Interviewer: The target is a DUF1484 family protein, with this sequence: MLQANDIQHRFHLLEQAIGQASQACSAERSVPGELRDSIRRLDLHSDTAKEVLLSQDQPRIHKLMHDMERLSERARQVCINVPHLSAHMRGAVSYMHGQLMELKRDLRINN

The starting design is an 87-residue minibinder: RASYVHHDVDPSVFSFSPKTEEEFIEAVRKLLENFRQFYEVLREQLESGEIDEEDFEFILRESLEFYSRRLRRIVRDYLESLRRRLQ

Predicted starting complex, target first:
């Protein structure tokens, strides 16, 4: 059982989740700017994340995952604090956050 | 309030990294078909009065920015793959 294959699979799932959250955000007028910004920055990080994850440069990987986790947690908090967001937007953010935490767990990053 | 546009989405459209010309053409086709379906739903909402012209323009502009970003990613990935084969 290869850890590298599991990480690439987890990253594909995360990339899909970020794409779905980005699409949901663009398609909804009333999304707060803080949420739009968080998701856009996550999408930008995901654009280069595959190279970083495959580099085996642990400091770079740790920083990337930390930055993405901060943005994802910020997005999750907006969903809690803004009760009139659509169920679809909330679901997309929740799913994206979950996929990021799964990748973090697979990478053994606990801090 | 119906300010949200939803349509069926093949999740693979958001994580495609093409290596061959066939994969590249298919990735572009799938992304554009996803946009076409989104646009039709958006236009139906405008015609029905669920959204007004200002909402239509805002959502369309935001969505085009998203699709443009994803298209550029597909193109970049293919060109990098092609460059590695030719170098």
């Amino acid at each position: 059982m290869l850890q590298a294959n599991d990480i690439q699979h987890r990253f594909h799932l995360l990339e899909q989740a970020i794409g779905q959250a980005s699409q949901a955000c663009s398609a909804e007028r009333s999304v707060p700017g803080e949420l739009r910004d968080s998701i856009r920055r996550l999408d930008l990080h995901s654009d280069t994340a595959k190279e970083v994850l495959l580099s085996q440069d642990q400091p770079r990987i740790h920083k990337l995952m930390h930055d993405m986790e901060r943005l994802s947690e910020r997005a999750r908090q907006v969903c809690i604090n803004v009760p009139h967001l659509s169920a679809h937007m909330r679901g997309a953010v929740s799913y994206m956050h979950g996929q990021l935490m799964e990748l973090k767990r697979d990478l053994r990053i606990n801090n | 309030r119906a300010s949200y546009v939803h349509h069926d989405v093949d999740p693979s459209v958001f994580s495609f990294s093409p290596k061959t010309e066939e994969e590249f053409i298919e990735a572009v086709r799938k992304l554009l078909e996803n946009f076409r379906q989104f646009y039709e739903v958006l236009r139906e909402q405008l015609e029905s009065g669920e959204i007004d012209e200002e909402d239509f323009e805002f959502i369309l502009r935001e969505s085009l920015e998203f699709y443009s970003r994803r298209l550029r990613r597909i193109v970049r990935d293919y060109l990098e793959s092609l460059r590695r084969r030719l170098q």

Where do they meet?

Designer: Mostly along the target's helices. The binder's opening loop lies against target Q16, Q20, Q23 and H88, while its second helix runs from the target's basic R29 and R36 to its acidic D43 and D47. Every structure here, and every gain, loss or tie, is computed rather than measured.

Interviewer: How would you sort binder mutation D55N: stronger binder, weaker binder or no change?

Designer: No predicted change, so D55 stays. Its salt bridge with target R29 becomes a hydrogen bond and the packing persists, suggesting that a neutral amide can stand in.

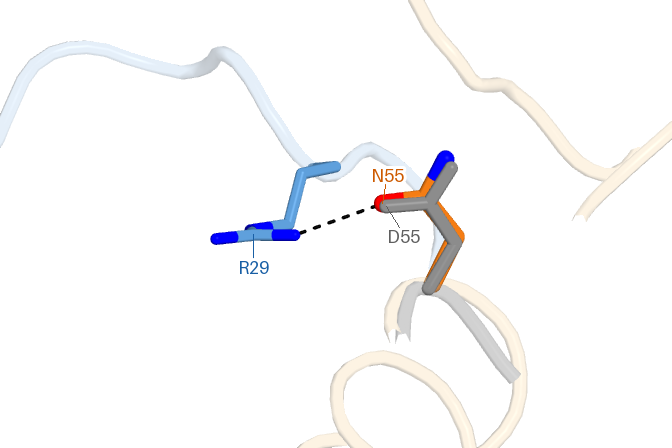
D55N beside target R29, with the old side chain gray, the new one orange and the target blue. Only one of the repeated predictions is pictured each time, with dashes for its possible hydrogen bonds; a bond that most other predictions lack is treated as absent in the text.

Interviewer: Do H7F, V9P and E50K make a weaker or stronger partner?

Designer: Stronger, by prediction, and all are carried forward. Binder positions 7 and 9 go from grazing target Q23 to resting against it, plausibly because the new rings offer better nonpolar surfaces. Binder S3 also gains a backbone hydrogen bond with target R29, while binder position 50 has no lasting contact. No single mutation can take the credit.

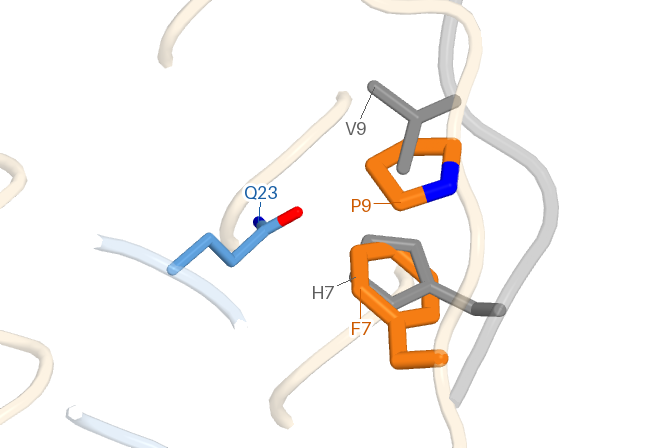
H7F and V9P beside target Q23.

Interviewer: Does binding survive D77K intact?

Designer: Yes, and it is predicted to improve, so K77 is kept. The aspartate has no stable contact, and the lysine only brushes target D47. A positive charge may suit this acidic neighborhood, but direct contact explains little.

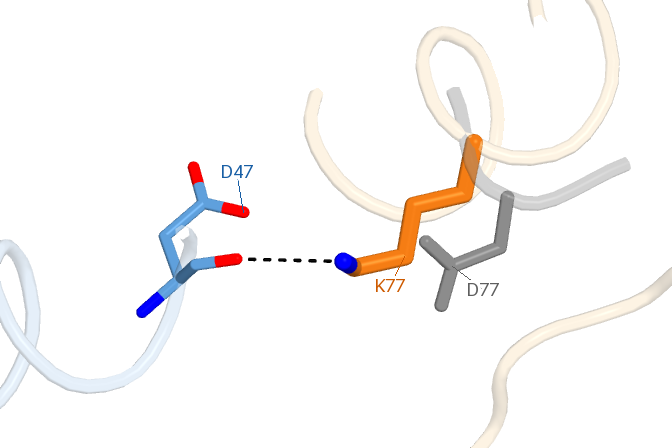
D77K beside target D47.

Interviewer: Is R70H worse at binding than the best design so far?

Designer: No, it is modelled as equivalent, and R70 stays. Histidine gives up the salt bridge to target D43. Binder R69 picks up contacts with target S22 and R40, which may compensate.

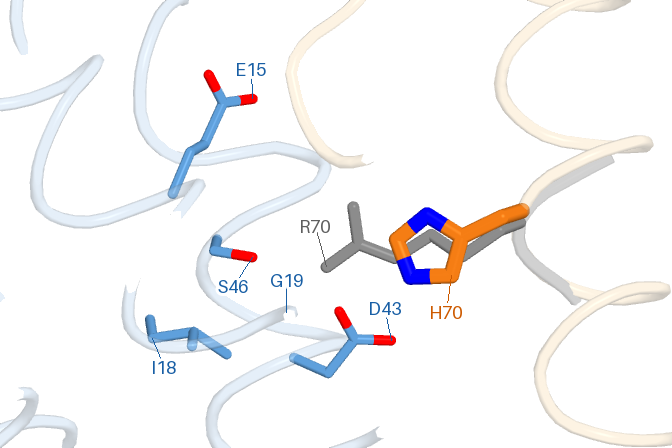
R70H among target E15, D43 and S46.

Interviewer: Where do D55E, E62R and F66Q fall: stronger, weaker or unchanged?

Designer: Weaker in the prediction, so they are dropped. Binder position 55 loses its salt bridge to target R29, and position 62 swaps its bridge to target R36 for a like charge beside it. Glutamine only skims target S22 and Q23, where the phenylalanine ring sits snugly. Any of these could hurt.

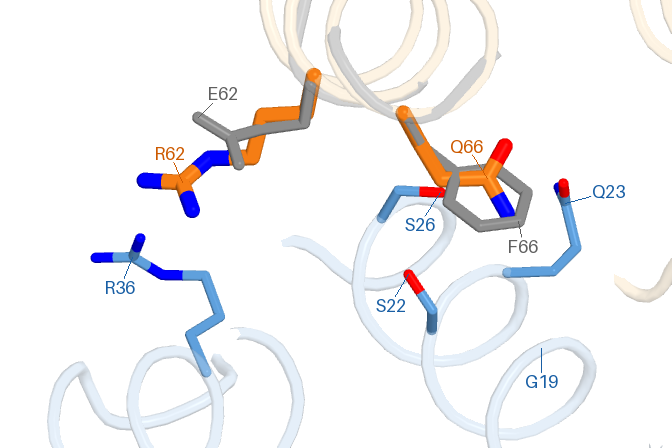
F66Q and E62R with target S22, Q23, S26 and R36.

Interviewer: Is the variant with V5I, H6N, P9I and K77D a weaker or stronger partner?

Designer: Far weaker, the prediction suggests, and it is set aside. Binder position 5 loses its backbone hydrogen bond to target A27, and position 6 leaves target H88, though I9 still meets target Q23. Binder D77 merely grazes target K50. A loosened loop is a plausible cause, perhaps compounded by the charge reversal.

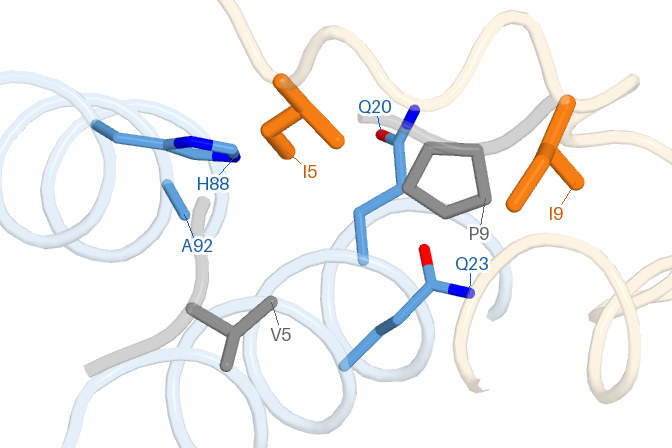
V5I and P9I near target Q20, Q23 and H88, with the old binder laid onto the new pose.

Interviewer: Does binding hold up under H6Y, D8E, R70Y and K77D?

Designer: Yes, it is computed to be about the same, so nothing is adopted. Binder Y6 keeps the contact with target H88, and position 8 stays peripheral. Binder Y70 replaces the salt bridge to target D43 with a hydrogen bond and packing. Losing K77 is tolerated in this company, so the lysine does not look essential.

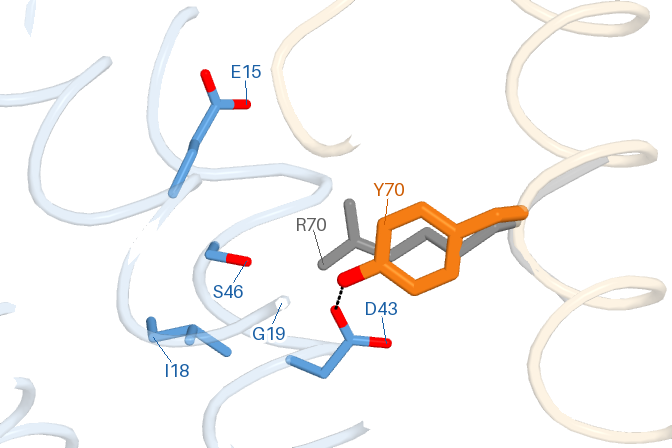
R70Y among target E15, D43 and S46.

Interviewer: Do D8T, P11T and R73N bind worse than the best design so far?

Designer: Yes, predicted binding is worse, and they are discarded. Binder R73 forms salt bridges with target D43 and D47 and a hydrogen bond with S46, whereas the short, neutral asparagine only hydrogen-bonds to D47. That seems the likeliest cost, though the loop changes too. Binder T11 still lies on target Q16 and Q20, but T8 loses a faint contact, and binder F7 and P9 come off target Q23.

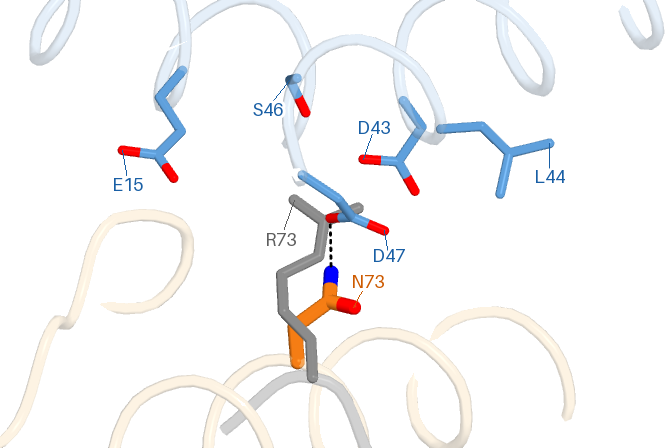
R73N with target D43, S46 and D47.

Interviewer: Which bin takes S17N: stronger, weaker or no change?

Designer: No change is predicted, so S17 remains. This loop position goes from no regular contact to a glancing one with target K50, apparently too little to matter.

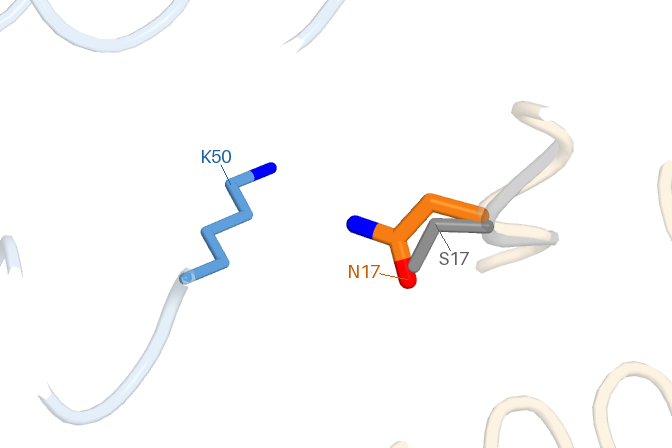
S17N beside target K50.

Interviewer: Do Y4E, N34D and Q37A give a weaker or stronger partner?

Designer: Weaker, as modelled, so none is kept. Without its ring, binder position 4 still touches target S86 but leaves E28, which may repel the new glutamate. In the binder's first helix, position 34 loses its hydrogen bond to target Q23, and position 37 has no steady contact either way. Their effects cannot be separated here.

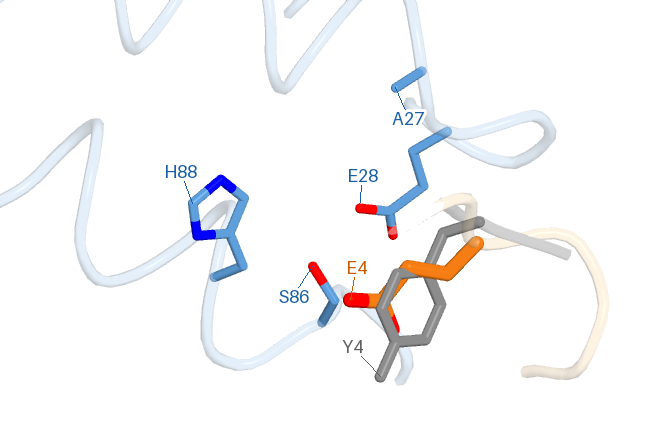
Y4E with target E28, S86 and H88.

Interviewer: Does binding come through R73E intact?

Designer: No, it is predicted to weaken, so R73 stays. The salt bridges vanish, and a negative side chain now faces target E15, D43 and D47. As a lone mutation, this shows more directly that the acidic patch favors arginine over glutamate.

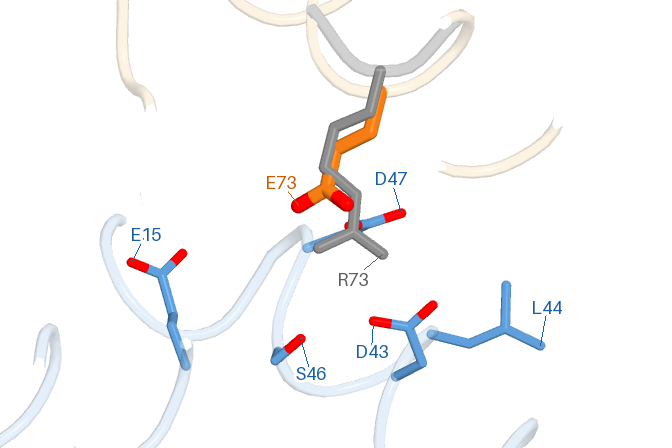
R73E with target E15, D43 and D47.

Interviewer: Is the variant with A2S, S12T, D52S and V75I worse than the best design so far?

Designer: No, it is predicted to bind better, and all are carried forward. Serine adds a hydroxyl, and binder position 2, previously unengaged, hydrogen-bonds to target E28. Binder position 12 still just brushes target Q16, while 52 and 75 stay off the interface. The new bond may secure the loop's tip, although the other mutations could help indirectly.

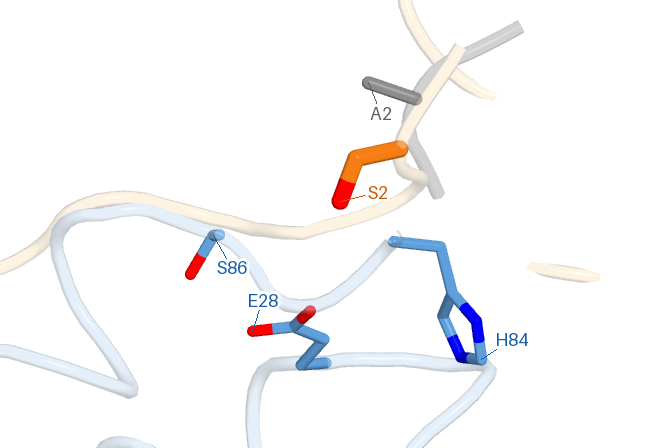
A2S with target E28, H84 and S86.

Interviewer: How does K19S sort: stronger, weaker or unchanged?

Designer: Unchanged by prediction, and K19 stays. Neither side chain keeps contact with the target from this loop position.

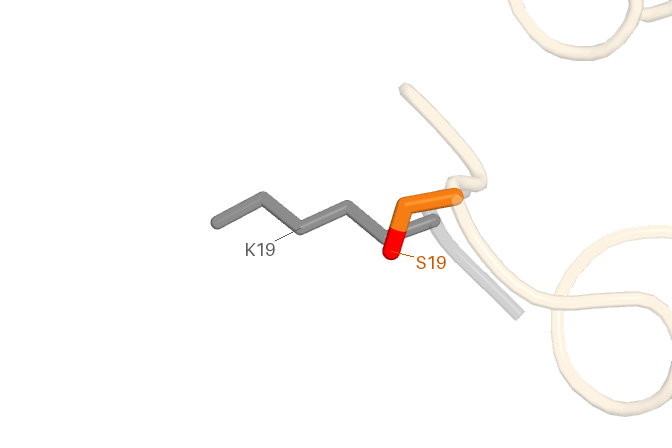
K19S, with no target residue near enough to draw.

Interviewer: Do E62Q, S63T, R69K and E80Q make the binder a weaker or stronger partner?

Designer: Apparently neither, going by the prediction, so they are not adopted. Binder Q62 holds target R36 by a hydrogen bond instead of a salt bridge, and T63 trades a hydrogen bond to target S26 for packing against S26 and A27. Binder K69 loses the bridge to target D43, but like-charge pairings with target R40 and E51 also disappear. The gains and losses may cancel.

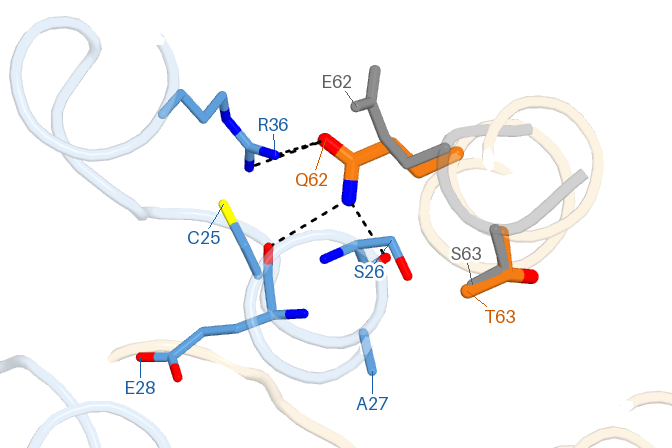
E62Q and S63T with target S26, A27 and R36.

Interviewer: Does binding survive H6N, F7A, R70Q and K77D?

Designer: No, it is predicted to weaken greatly, and they are rejected. The variant cannot be placed reliably on the target, so its contacts are unknown. In the best design so far, binder H6 and the F7 backbone hold target H88, R70 pairs with target D43, and K77 grazes target E15 and D47. Disturbing both regions together may be too much.

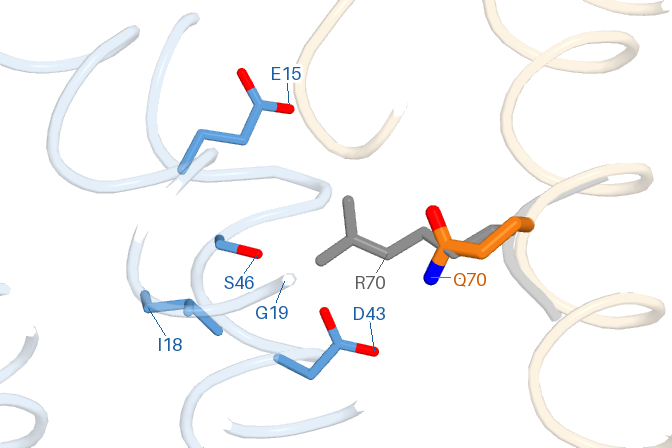
R70Q near target E15, D43 and S46, with the variant laid onto the earlier design's pose.

Interviewer: Do Y4R, S17N and K30R bind worse than the best design so far?

Designer: Yes, the computed binding is worse, so they are left out. Binder R4 still lies against target E28 and S86, position 17 still skims target K50, and position 30 stays unengaged. However, binder H6 loses its hold on target H88. Since S17N alone is neutral in an earlier trial, Y4R unsettling the loop is a reasonable but unproven explanation.

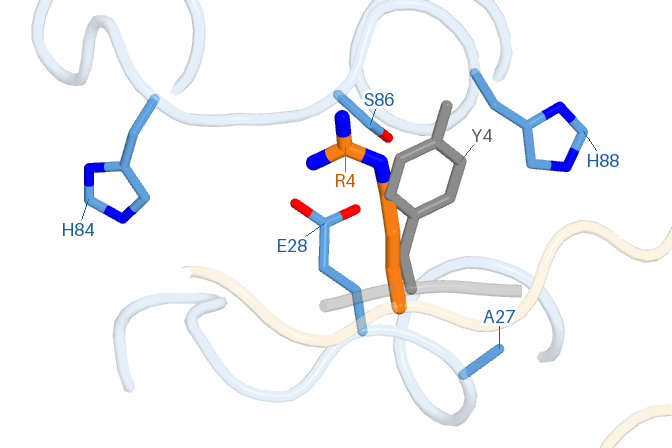
Y4R with target E28, S86 and H88.

Interviewer: Which design is best overall?

Designer: The one carrying A2S, H7F, V9P, S12T, E50K, D52S, V75I and D77K: RSSYVHFDPDPTVFSFSPKTEEEFIEAVRKLLENFRQFYEVLREQLESGKISEEDFEFILRESLEFYSRRLRRIIRKYLESLRRRLQ

It is predicted to bind far better than the start, with a confidently modelled interface.

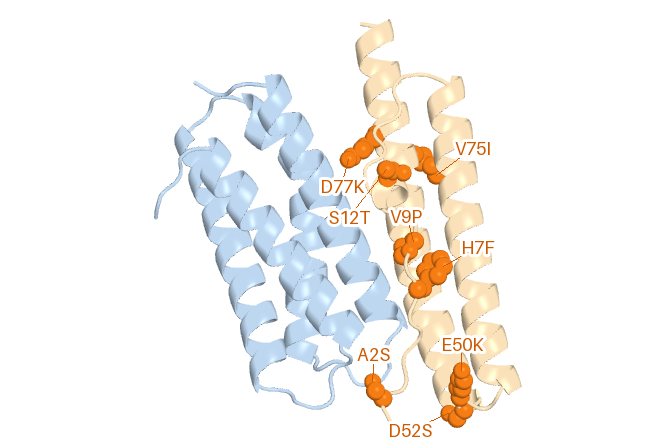
The final complex, with the target pale blue, the binder pale orange and side chains that differ from the start as orange spheres.

Interviewer: What does this target want from a binder?

Designer: The predictions favor an opening loop whose backbone, at positions 3, 5 and 7, hydrogen-bonds to target R29, A27 and H88. They favor serine at binder position 2, tyrosine at 4, a ring such as histidine or tyrosine at 6, and phenylalanine and proline at 7 and 9, though that evidence comes from grouped mutations.

Along the binder's second helix, they favor acids or amides at 55 and 62 facing target R29 and R36, phenylalanine at 66 against target S22 and Q23, and arginine at 73 reaching target D43 and D47. Lysine at 77 can help, and position 70 tolerates histidine or tyrosine. They argue against a negative charge at 73 and, less directly, against a positive charge at 62 or removing the rings at 4, 6 and 66.